# Mutating a minibinder against a YqeG phosphatase

The binder covers a strand on the target's surface, the loops around it and one face of a neighbouring helix, a patch that mixes hydrophobic and charged side chains. The target is a YqeG family HAD IIIA-type phosphatase from a Clostridiaceae bacterium, or possibly one domain of it. All structures and outcomes here are computed, and none has been tested experimentally.

Target: MKGGDYLILSKNLIPDRVVQKVSEFPFQEWKEKGYAFAFLDLDNTISKDRATEPDEYSFEVIRLIRTAGFQPCLVSNAKSSRSAAFATSLGIPFIDYAGKPSPKGVFRAIQIMNANKERCIMFGDQIFTDILAAKRAGIMAVLVEPYDKKEIFYVRLKRIPEWIIRNIYGF

Starting binder, 83 residues: MSYADRLIADNADALAASPEARRALLDEAARHAGDPDLVVKIPNTERTHRAVEAFRDRNPDLSASIGGTPADPDTFSVFLDFA

Predicted structure:
């Protein structure tokens, strides 16, 4: 593989960290480094794919984030009221129809949170939407393994290009 | 005619399902003509959510996000990108 051209073209596809679950991220360590805002994808990040309501894990993640002194915000491509209803149930801010991998939804989250990008961390399970959007926005990006391994066929098909990227760059 | 004026003329009916949303959008667009990002605060009601959804369906090439916070539960922000 030719490193120079791939590295330039692929830099926004490389997460800053990879964790199995959001709850396993060392929030306290990063709080001490000045981070304070956690932007969360919905599906397979804090909920099962296409879930309509938060589950016990969803609430636990929000509790852990807040206990560490972070402020959470939901940043989802989900349309209509599903994202808003989910965020209302969790008692957190949200941006819906974010248009990831465009960074615009991330910038809008920074704005409603009164944040700055240097203090923000994006968590998501998809390289070509979540990681790419975060890296284009200039914020720290954490790749999360899928919460629900029983994904619909369409989502599983997207995993093939992600697998290739992960193997090329060893993450 | 500016991009904002054309957008208002072409899409005002999609937001007219809420008179408050339509008035807010038209007032904001007039103040910020040429601004690539427009933010409008509107009532957080089922009617206004449906109005924004209908607007999105009619304008798939226009970026329109809704944002909300628990601190302002009665309103939400609509982010429009006219660029």
């Amino acid at each position: 593989m030719k490193g120079g051209d791939y590295l330039i073209l692929s830099k926004n596809l490389i997460p800053d960290r990879v964790v199995q679950k959001v709850s396993e991220f060392p929030f306290q360590e990063w709080k001490e480094k000045g981070y304070a805002f956690a932007f969360l994808d919905l599906d397979n990040t804090i909920s099962k794919d296409r879930a309509t309501e938060p589950d016990e894990y969803s609430f636990e993640v929000i509790r852990l984030i807040r206990t560490a002194g972070f402020q959470p915000c939901l940043v989802s491509n989900a349309k209509s009221s599903r994202s808003a209803a989910f965020a209302t149930s969790l008692g957190i801010p949200f941006i819906d129809y974010a248009g990831k991998p465009s960074p615009k939804g991330v910038f809008r989250a920074i704005q409603i949170m009164n944040a700055n990008k240097e203090r923000c961390i994006m968590f998501g399970d998809q390289i070509f939407t979540d990681i790419l959007a975060a890296k284009r926005a200039g914020i720290m990006a954490v790749l999360v393994e899928p919460y629900d391994k029983k994904e619909i066929f369409y989502v599983r098909l997207k995993r093939i290009p992600e697998w290739i990227i992960r193997n090329i760059y060893g993450f | 005619m500016s991009y904002a004026d054309r957008l208002i003329a072409d899409n005002a009916d999609a937001l007219a399902a809420s008179p408050e949303a339509r008035r807010a959008l038209l007032d904001e667009a007039a103040r910020h003509a040429g601004d690539p990002d427009l933010v409008v605060k509107i009532p957080n009601t089922e009617r206004t959510h449906r109005a924004v959804e209908a607007f999105r369906d009619r304008n798939p090439d226009l970026s329109a996000s809704i944002g909300g916070t628990p601190a302002d539960p009665d309103t939400f922000s609509v982010f429009l990108d006219f660029a």

Initially, binder residues I66 and G68, in strand 2, pair backbone to backbone with target D96 and F94. Binder strand 3 faces the target helix carrying K104, R108 and I112, while binder helix 3 lies by target S81 and Y97. Each mutant is built on and compared with the reference, the best design so far.

## G68T/F79N

Predicted binding is reduced, and the mutant has no reliable placement on the target. In the reference, binder G68 hydrogen-bonds to the backbone of target F94, and binder F79 rests against target I95, R108 and I112. Threonine may crowd the paired strands, and asparagine gives up a hydrophobic ring, but their effects cannot be separated.

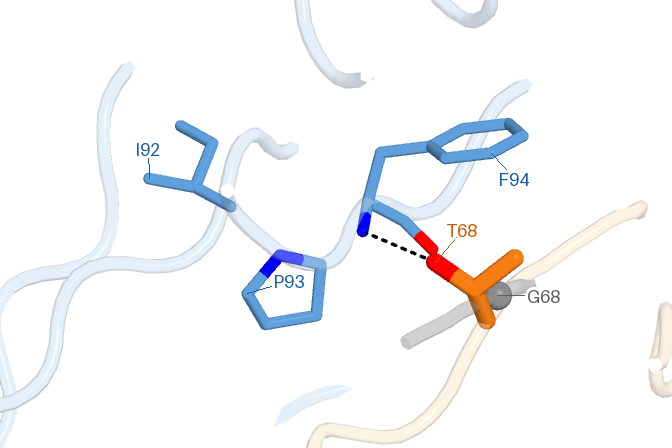
G68T near target I92, P93 and F94, with the old side chain gray, the new one orange and target residues blue. The close-ups each come from a single predicted structure, whose polar contacts are dashed; the discussion ignores those that don't recur across predictions.

## V39F

This mutant is expected to be a stronger binder and becomes the reference. Position 39, in binder strand 1, only grazes target Q111 with either side chain. Binder S63 gains a backbone hydrogen bond to target R108, so the larger ring may act indirectly, by adjusting the binder's sheet.

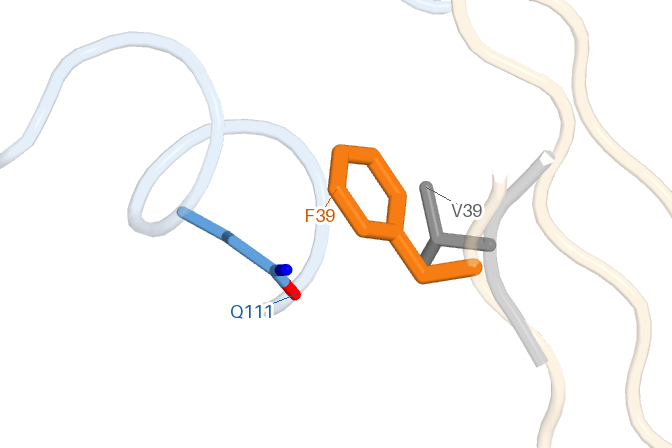
V39F beside target Q111.

## R56N

Predicted affinity falls sharply. In binder helix 3, R56 forms a salt bridge with target D96 and leans on Y97; asparagine keeps only the Y97 contact. Binder S63 loses its hydrogen bonds to target R108, and S65 its bond to the D96 backbone, despite new contacts with target K79, K104 and R108. A short polar side chain may cover the tyrosine poorly, and asparagine also suits helices badly.

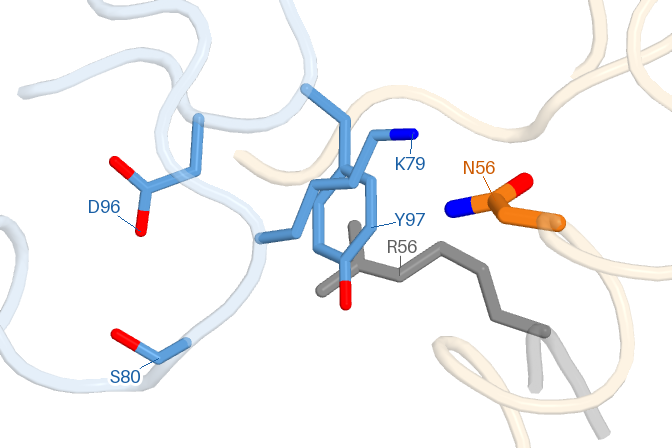
R56N with target K79, S80, D96 and Y97.

## A64L/P70Y

The pair comes out far behind in the prediction, with no dependable binding pose. Binder A64, in strand 2, lies at the fringe of target Y97 and R108, while the loop residue P70 nestles against target G91, I92 and P93. Both replacements add bulk, and tyrosine also removes proline's rigidity. Either could be responsible.

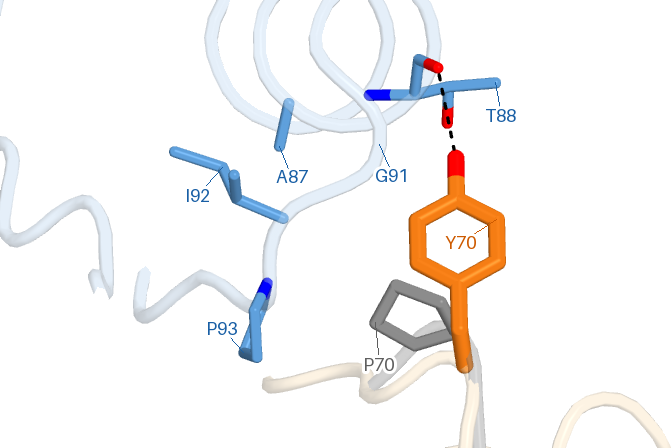
P70Y with target A87, T88, G91, I92 and P93.

## G68L

On its own, G68L is predicted to bind far more weakly, and its position on the target is uncertain. Glycine's bond to target F94 uses only backbone atoms, which leucine also has. The likely problem is therefore a lack of room for a side chain, or a backbone shape that only glycine adopts easily.

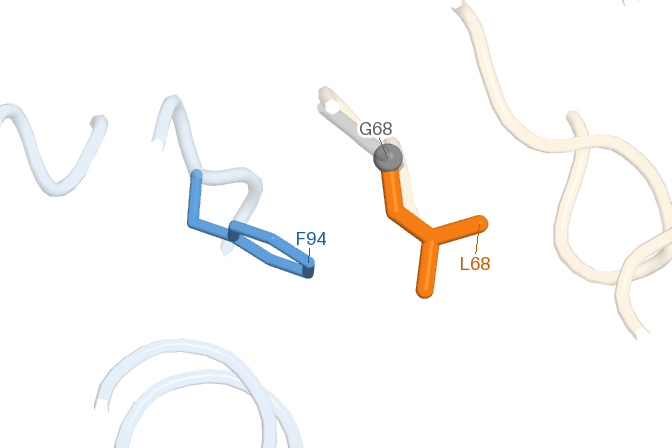
G68L next to target F94.

## D5E/A64G

Predicted binding is improved, and both mutations enter the reference. Position 5, in binder helix 1, makes no lasting target contact either way, and G64 skims target Y97 and R108 as alanine does. Binder I66 gains packing against Y97, while the salt bridge from binder R56 to D96 and the bonds from binder S63 to R108 disappear. Strand 2 may settle differently, but neither mutation can be credited alone.

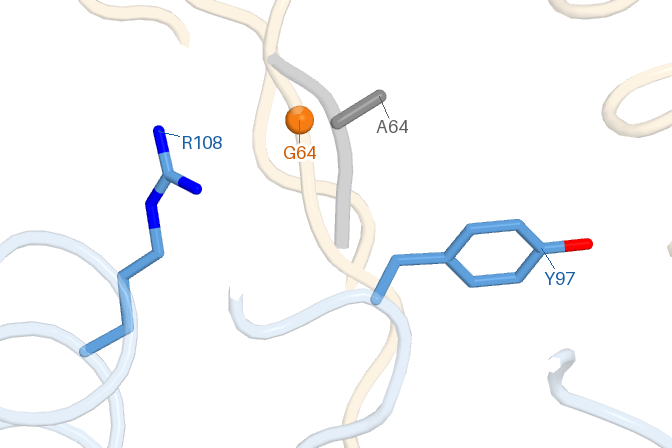
A64G near target Y97 and R108.

## R56Q/G68I

This mutant is expected to be a much weaker binder and finds no convincing pose. In the reference, binder R56 lies against target Y97 and G68 pairs with target F94. Given the G68L result, a branched side chain at 68 could account for the loss, leaving glutamine's effect unknown.

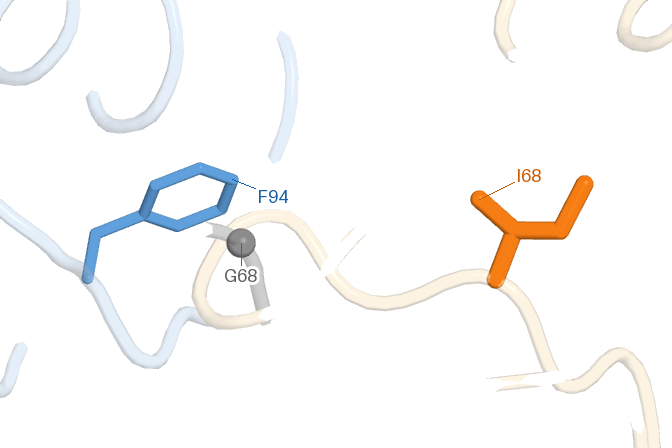
G68I by target F94, with the mutant laid onto the reference pose.

## S65G/F79L

Predicted affinity falls steeply, and no trustworthy complex emerges. Binder S65, in strand 2, hydrogen-bonds to the backbone of target Y97, and both bonds with and packs against R108. Glycine removes its hydroxyl and may loosen the strand. Leucine at 79 stays hydrophobic but offers I95, R108 and I112 a smaller surface. Their separate costs are unresolved.

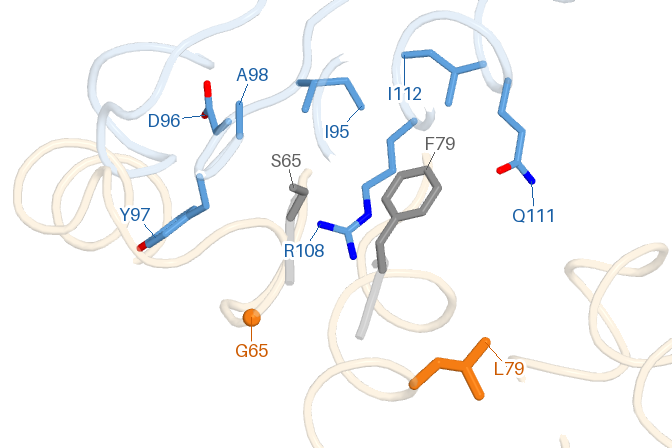
S65G/F79L laid onto the reference pose, with target I95, D96, Y97, A98, R108, Q111 and I112.

## F79H

Histidine leaves the binder far behind in the prediction. Where phenylalanine packs against target I95, R108 and I112, the new ring only brushes R108. Binder S65 also loses its contacts with Y97 and R108, although binder F39 now meets R108. A smaller, polar ring seems a poor match for the target's isoleucines.

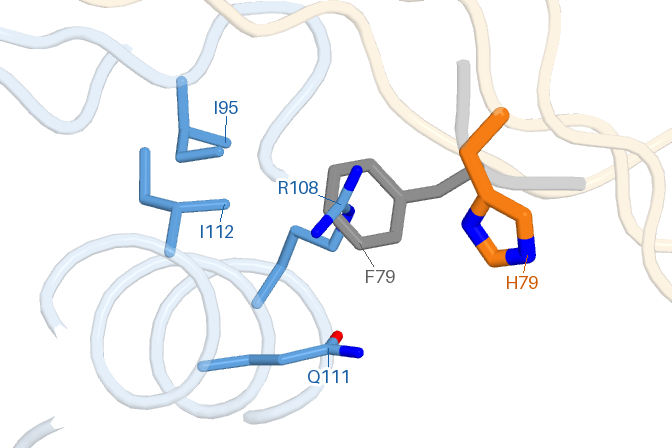
F79H with target I95, R108, Q111 and I112.

## S18D

Predicted binding is greatly reduced. Neither serine nor aspartate in this binder loop touches the target consistently, so the contacts offer no explanation. An effect on the binder's own fold is possible.

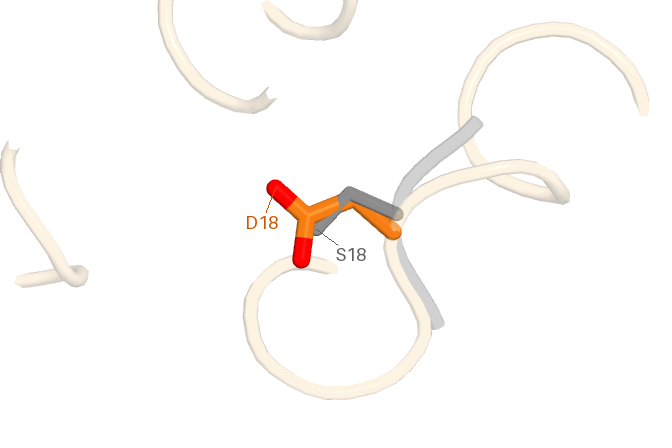
S18D, with no target residue close enough to draw.

## E28A/R56L

The mutant is predicted to bind more tightly, and both mutations are kept. Position 28, in binder helix 2, stays away from the target. L56 packs against target Y97, as arginine does in the reference, where its salt bridge is already absent. Binder E53 and D57 now also pack against Y97, and D57 hydrogen-bonds to it. Leucine, nonpolar and well suited to helices, may seat helix 3 better than asparagine, though E28A could contribute to the gain.

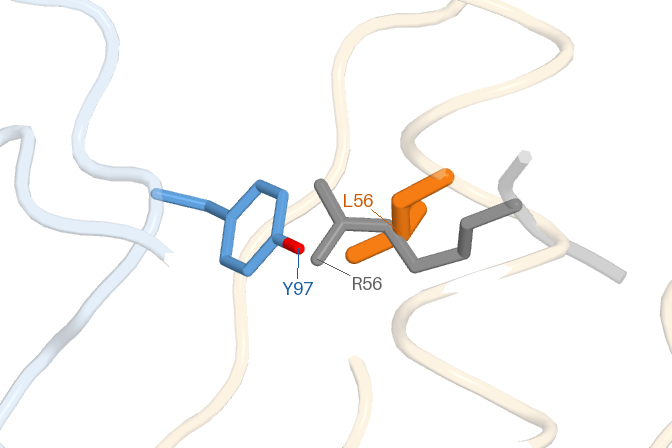
R56L against target Y97.

## N11L

Predicted affinity rises, making this the reference. Position 11, in binder helix 1, has no persistent target contact before or after, yet binder D81 gains packing against target K104. Leucine may stabilize the helix, but the contacts do not establish a cause.

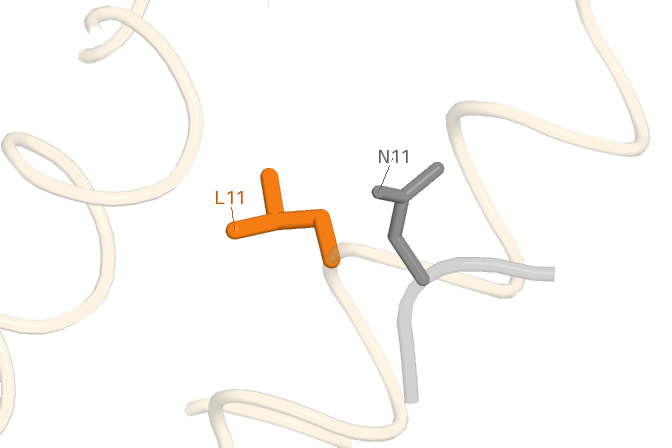
N11L, with the old binder laid onto the new pose and no target residue near enough to draw.

## S65D/L80Y

This pair is predicted to bind much more weakly, without a well-defined pose. Aspartate might seem a good partner for target R108, but binder S65 also bonds to the Y97 backbone, where a larger, charged group may not fit. Binder L80, in strand 3, has only marginal contact with R108, and tyrosine could disturb the sheet. Neither mutation is tested alone.

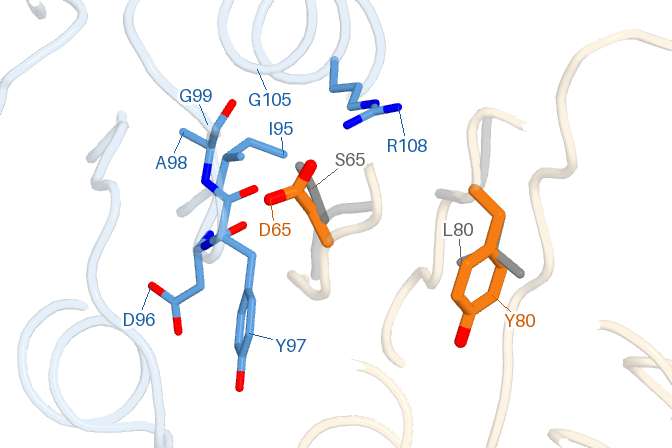
S65D/L80Y laid onto the reference pose, with target I95, D96, Y97, A98, G99, G105 and R108.

## I66V/F79T

Predicted binding is strongly reduced. Binder V66 keeps the backbone pairing with target D96 but loses isoleucine's packing against F94 and Y97. Binder T79 still meets target R108 but no longer reaches I95 or I112. Elsewhere, binder E53 gains a backbone hydrogen bond to Y97, and S63 loses one it had regained with R108. Both smaller side chains give up hydrophobic contact, so both may contribute.

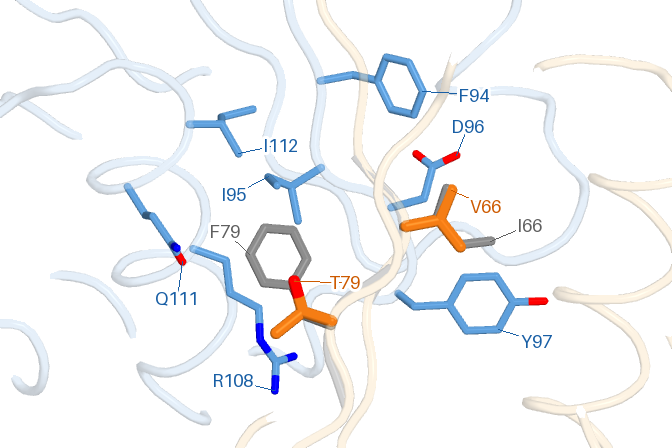
I66V/F79T with target F94, I95, D96, Y97, R108, Q111 and I112.

## E53A

Predicted binding is essentially unchanged, and the reference keeps E53. This glutamate in binder helix 3 packs against target S80, S81 and Y97 and hydrogen-bonds to S81. Alanine loses the serine contacts but still lies against Y97 and bonds to it through its backbone. The serine contacts thus appear dispensable or easily offset.

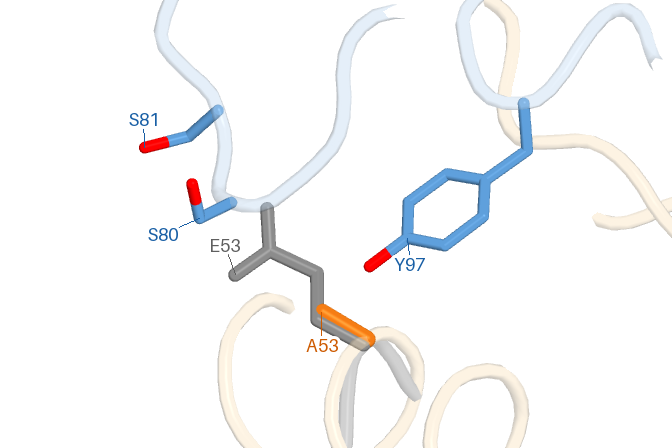
E53A with target S80, S81 and Y97.

## What the predictions favor

The best design carries D5E/N11L/E28A/V39F/R56L/A64G. It comes out far ahead of the start in the prediction, with a confidently modelled interface.

Final binder: MSYAERLIADLADALAASPEARRALLDAAARHAGDPDLFVKIPNTERTHRAVEAFLDRNPDLSGSIGGTPADPDTFSVFLDFA

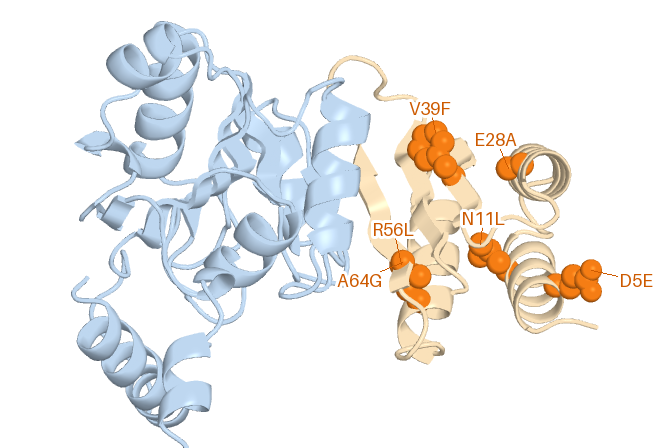
The final complex, with the target pale blue, the binder pale orange and side chains that differ from the start as orange spheres.

The predictions favor a binder strand that pairs with target F94 and D96, with glycine at binder position 68 and a large hydrophobic ring at 79 to cover target I95, R108 and I112. Single mutations support both preferences. Isoleucine at 66 against target F94 and Y97, a small hydroxyl at 65 between Y97 and R108, and proline at 70 against G91, I92 and P93 also look worth keeping, though each is changed only in a pair.

Around target Y97, the predictions accommodate a nonpolar leucine at binder 56, supported by a hydrogen bond from D57. Neither a salt bridge to D96 nor glutamate at 53 appears necessary. Binder S63, T69 and D81 complete the interface at target R108, P93/I112 and K104 respectively, but are never varied.

The changes to avoid are bulk at 68, smaller or polar side chains at 79, and asparagine at 56. Positions away from the target also matter: the predictions favor leucine at 11 and strongly disfavor aspartate at 18.